Mutating a minibinder against a Pseudomonas antidote protein

The target is the addiction module antidote protein from Pseudomonas: MENEGNVDVAYLIECAERATTGRQRSAIYAALAEAGGDAAQEYLGELARYEKSDTKKAKLIKLIEKASRV

The starting design is an 85-residue minibinder: SRKLRRILALAERVRKEAEKMSDPDGRGGIGSFAKLGAKRLRRPAAREPRSMRRIVMFLINLVSSFDVSPAMKSLLSQLREALAQ

The site on the target is mostly helical. It combines nonpolar and aromatic residues (V7, A10, Y11, L12, C15, A27, I28, A31, A35) with acidic ones (E4, D8, E14, E34), basic R18 and R23, polar Q24 and the loop residue T21. All structures and binding effects here come from computation rather than experiment. Each candidate is made from the running best, initially the starting design, and every mutation is in the binder.

What do G29N, in helix 2, and F66Y, in a loop, do to binding?

Prediction: Computed binding goes up sharply, and this candidate becomes the running best. The starting design has no reliable placement on the target. Now N29 hydrogen-bonds to the target's T20, Q24 and R18 backbone, while Y66 rests against R23 and hydrogen-bonds to Q24. These new polar groups may anchor the binder, though neither mutation can be credited alone.

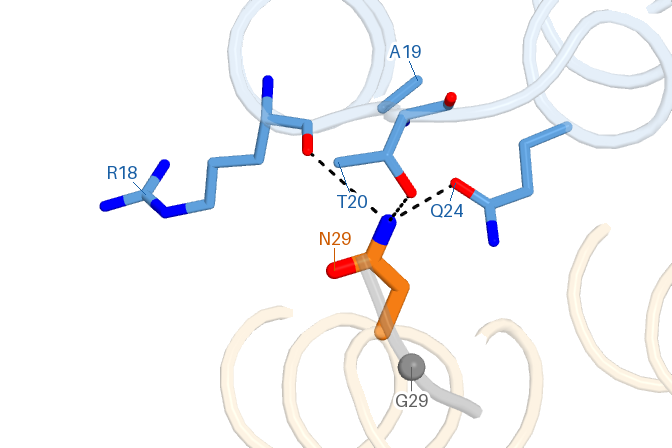
G29N, with the old residue gray, the new one orange and target R18, A19, T20 and Q24 blue. In every panel, a dashed line is a polar contact in that particular model; the text counts only contacts that most of the models share.

How does N29T fare together with R54K, in helix 3?

Prediction: Predicted affinity is about the same, so the running best stays. T29 still touches target Q24 but hydrogen-bonds only to T20. K54 stays against target D8, without arginine's salt bridge or its contact with A35. Those lost interactions appear to matter little here.

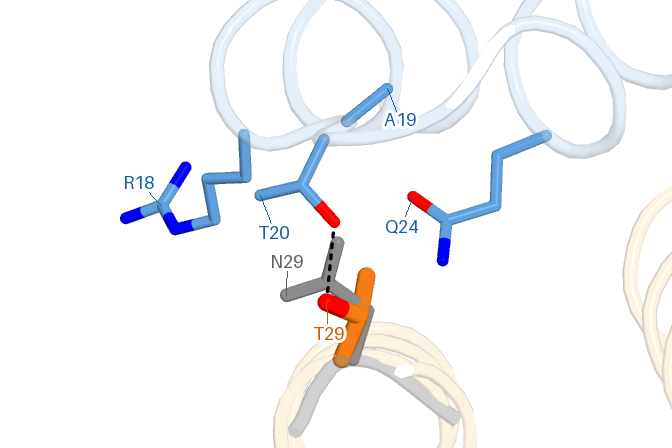
N29T beside target R18, A19, T20 and Q24.

What follows from R54P and F58M, both in helix 3?

Prediction: This candidate is far less likely to bind, by the model, and cannot be placed reliably. In the running best, R54 pairs with target D8, and F58 lies against target Y11, L12, A27 and I28. Proline may distort the helix, flexible methionine may replace the ring poorly, or both.

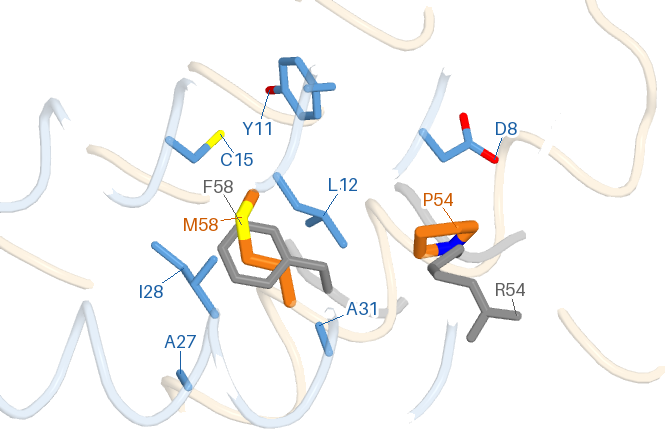
R54P and F58M with target D8, Y11, L12, A27 and I28.

What about F58L alone?

Prediction: Computed binding goes down steeply. The phenylalanine's contacts with target Y11, L12, A27 and I28 give way to an uncertain binding arrangement. Leucine is also hydrophobic, so this patch seems to need the size or flat shape of the aromatic ring.

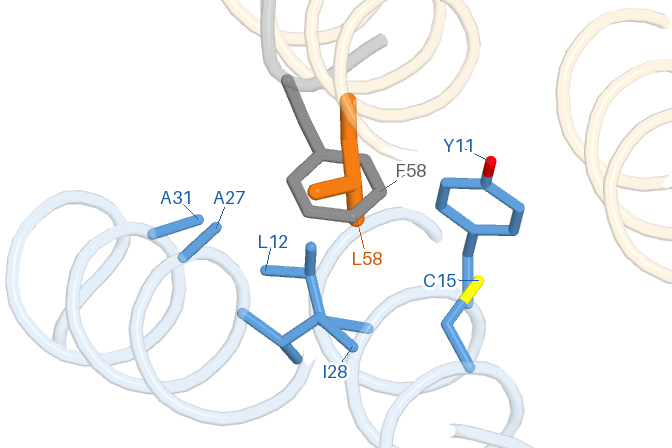
F58L among target Y11, L12, C15, A27, I28 and A31.

How does the binder respond to L36F, in helix 2, with A46G, in a loop?

Prediction: It is expected to be a much weaker binder, and no dependable complex emerges. Previously, L36 touches target Y11 and E14, and A46 touches target V7. A ring might crowd the first spot, while glycine removes a methyl group and may loosen the loop.

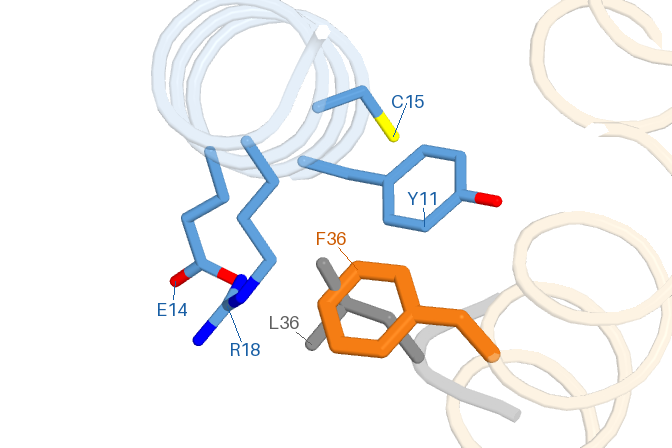
L36F next to target Y11, E14, C15 and R18.

What is the effect of S51R and S65Y, at opposite ends of helix 3?

Prediction: Predicted affinity is far lower, with no trustworthy placement. In the running best, S51 only grazes target V7 and D8, and S65 brushes target R23. Such light contacts do not explain the drop, but either bulky replacement may lack room.

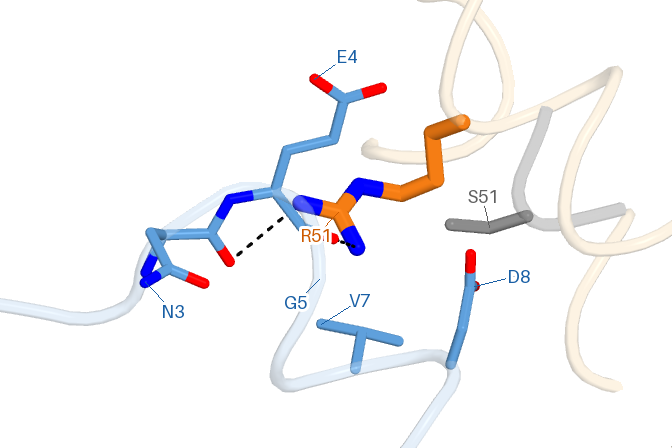
S51R near target N3, E4, G5, V7 and D8.

What if S65Y is paired with L36V instead?

Prediction: By the model, binding is much less likely, and the binder's position is unresolved. Valine is shorter than leucine and less suited to helices, so it may fail to reach target Y11 and E14. S65Y, near target R23, is shared with the previous candidate and could also be responsible.

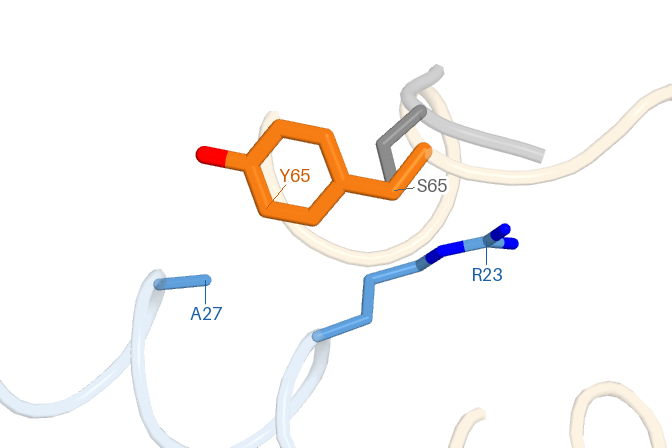
S65Y near target R23 and A27, with the variant laid onto the earlier design's pose.

What do R50L and F58V do in helix 3?

Prediction: Computed binding goes down a long way, leaving no well-defined complex. R50L removes a salt bridge to target D8, and F58V takes the ring away from target Y11, L12, A27 and I28. Given the result for F58L, losing the ring is probably enough.

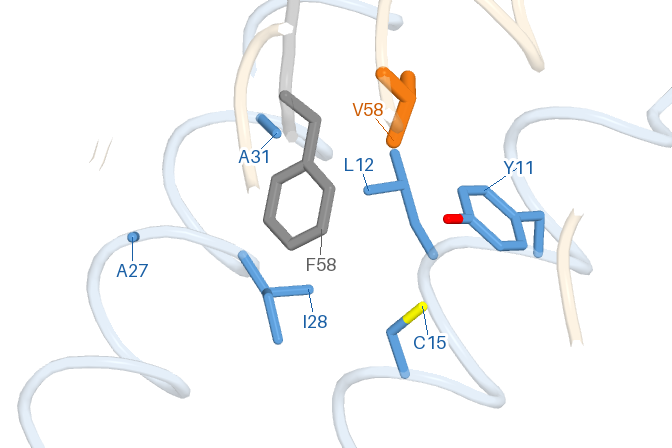
F58V facing target Y11, L12, C15, A27, I28 and A31.

How do N29G and R40Y, both in helix 2, compare with the running best?

Prediction: Predicted affinity is higher, and both mutations carry forward. The restored glycine gives up asparagine's hydrogen bonds and only skims target Q24. R40 had touched target Y11 and formed a salt bridge with E14; Y40 spreads across V7, A10, Y11 and E14 and hydrogen-bonds to E14. Binder L36 also gains target C15 and R18. The broader packing plausibly outweighs the polar losses, though glycine could also contribute.

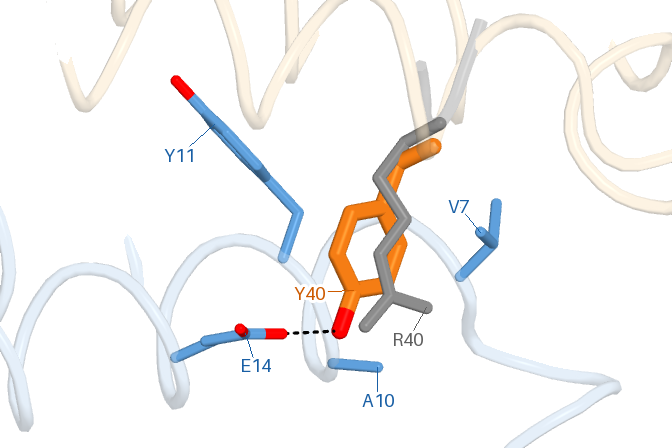
R40Y alongside target V7, A10, Y11 and E14.

What happens with S51V and V63A, in helix 3?

Prediction: The candidate is expected to be a stronger binder and becomes the running best. Where S51 touched target D8, V51 reaches V7 too, a sensible nonpolar match. Position 63 makes no lasting target contact either way. Binder F33 gains target I28, F58 gains A31, and S65 gains a backbone hydrogen bond with R23, while binder R50 loses its salt bridge to D8. Either mutation may underlie this resettling.

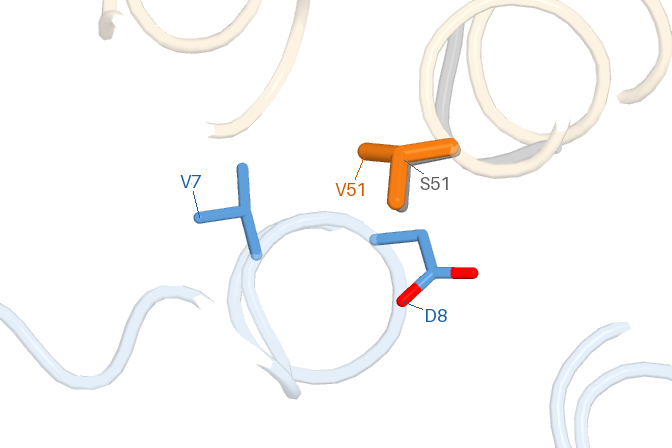
S51V beside target V7 and D8.

What comes of L36I together with I55S, in helix 3?

Prediction: A far weaker binder is expected, with no reliable docking. In the running best, L36 fits against target Y11, E14, C15 and R18, and I55 against target D8 and Y11. Isoleucine branches closer to the backbone than leucine, and serine removes nonpolar bulk, so either could spoil the fit around Y11.

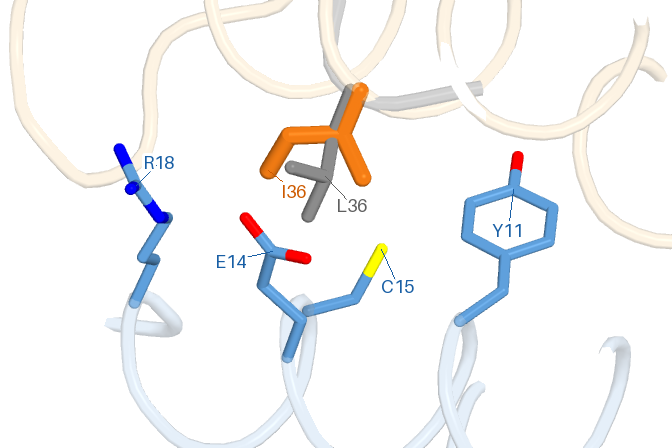
L36I with target Y11, E14, C15 and R18.

How does L36W fare by itself?

Prediction: Computed binding goes down. Tryptophan keeps leucine's contacts with target Y11, C15 and R18 but loses E14. Binder D25 loses its backbone hydrogen bond with target Q24, while binder R54 gains a hydrogen bond to the backbone of target E34. The large ring seems to nudge the binder out of position.

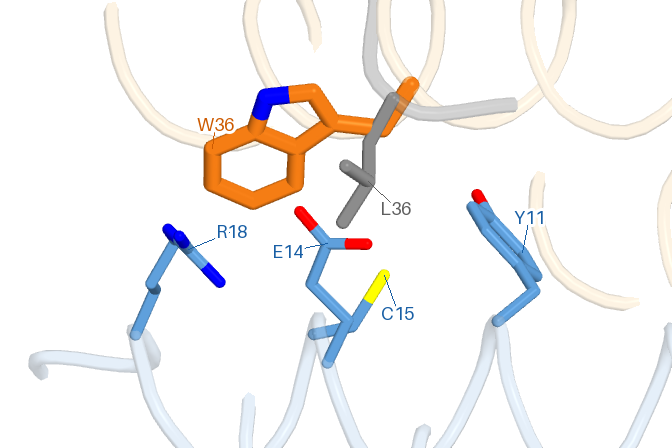
L36W among target Y11, E14, C15 and R18.

What does L62F do, in helix 3?

Prediction: The model finds this candidate more likely to bind, making it the running best. Leucine scarcely reaches target A27, whereas phenylalanine lies against both Q24 and A27. The ring probably fills spare space, at the small cost of binder F33's contact with target A19.

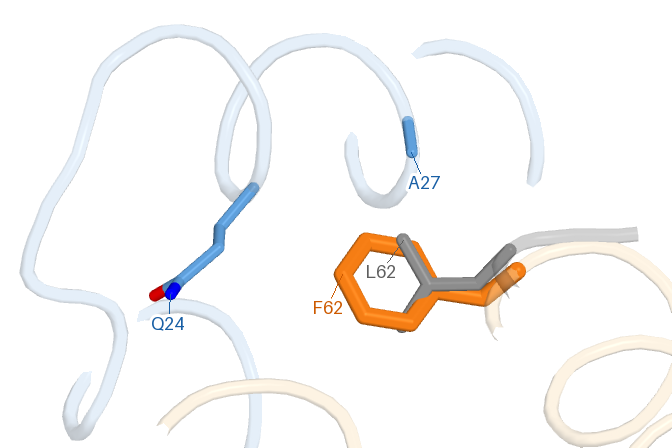
L62F next to target Q24 and A27.

What is the effect of K39N, in helix 2?

Prediction: Computed binding is essentially unchanged, and the running best keeps K39. Lysine forms a salt bridge with target E14, while asparagine has no persistent partner on the target. The bridge appears to add little, as is common when water competes for the charges.

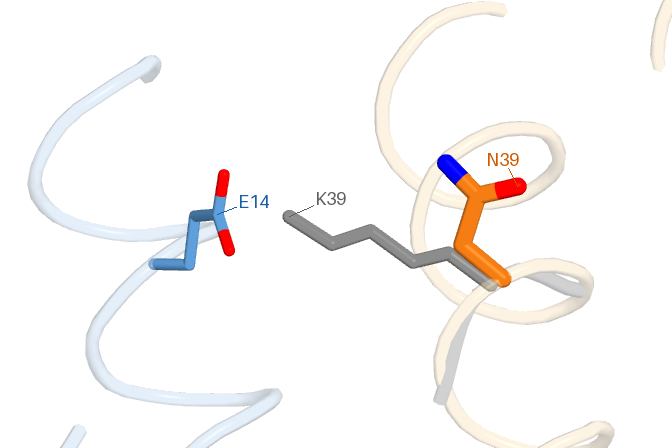
K39N near target E14.

How does D25L, in helix 2, fare with F62Y?

Prediction: Predicted affinity is lower. D25 hydrogen-bonds to target T21, touches R23 and has a backbone hydrogen bond with Q24, whereas L25 merely brushes T21 and Q24. Y62 keeps the ring's contacts with target Q24 and A27. Elsewhere, binder S65 gains a hydrogen bond to R23, and binder A45 loses target E4. Losing aspartate's polar contacts is the likelier cause, but tyrosine's hydroxyl may matter too.

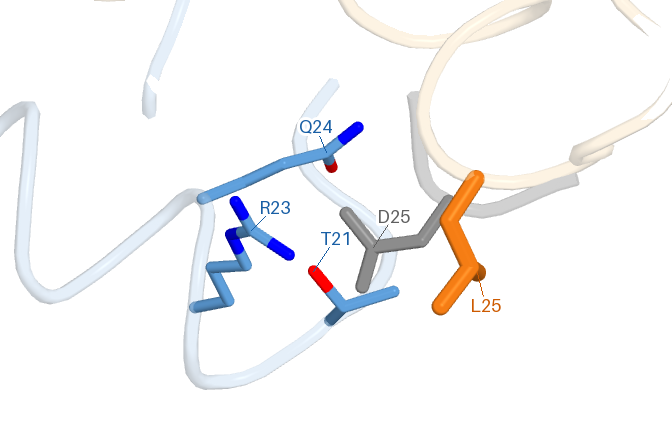
D25L beside target T21, R23 and Q24.

What happens with S65D and Y66F?

Prediction: Computed binding goes down sharply. D65 forms a salt bridge with target R23 in place of a backbone hydrogen bond, but F66 loses tyrosine's contact with that arginine. Binder D25 also loses its hold on target T21 and Q24. The new charge pair apparently cannot make up for the disturbance around it, whichever mutation causes that.

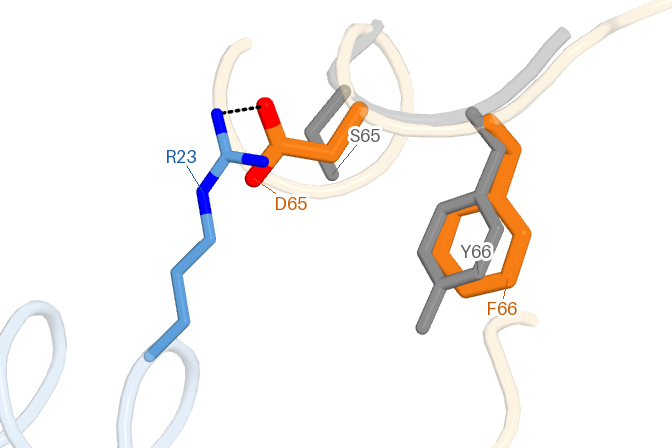
S65D and Y66F by target R23, with the old binder laid onto the new pose.

The best design overall is the L62F candidate, which carries R40Y, S51V, L62F, V63A and F66Y, with position 29 back to glycine. Its interface is confidently modelled, and its predicted affinity is far higher than the starting design's.

Its sequence is: SRKLRRILALAERVRKEAEKMSDPDGRGGIGSFAKLGAKYLRRPAAREPRVMRRIVMFLINFASSYDVSPAMKSLLSQLREALAQ

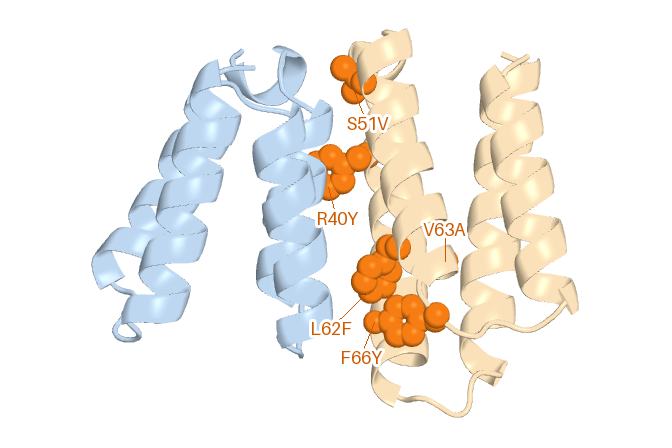
The final complex, with the target pale blue, the binder pale orange and side chains that differ from the start as orange spheres.

The predictions favor a binder whose helices 2 and 3 surround target Y11 and cover the nonpolar surface beside it. On the binder, the clearest preferences are phenylalanine over leucine at 58 and 62, and leucine over tryptophan at 36. F33 and I55 complete this core, and paired mutations support tyrosine at 40 and valine at 51, both reaching target V7. Facing target T21, R23 and Q24, the favored binder residues are polar D25, small S65 and Y66.

The binder's salt bridges from K39 and R54 appear more negotiable, and adding one at 65 is no guarantee of higher predicted affinity. The predictions argue against losing the ring at 58 or enlarging 36. With less certainty, because the mutations come in pairs, they also disfavor valine or isoleucine at 36, bulky residues at 51 and 65, proline at 54, glycine at 46, serine at 55, and removing the polar groups at 25 and 66.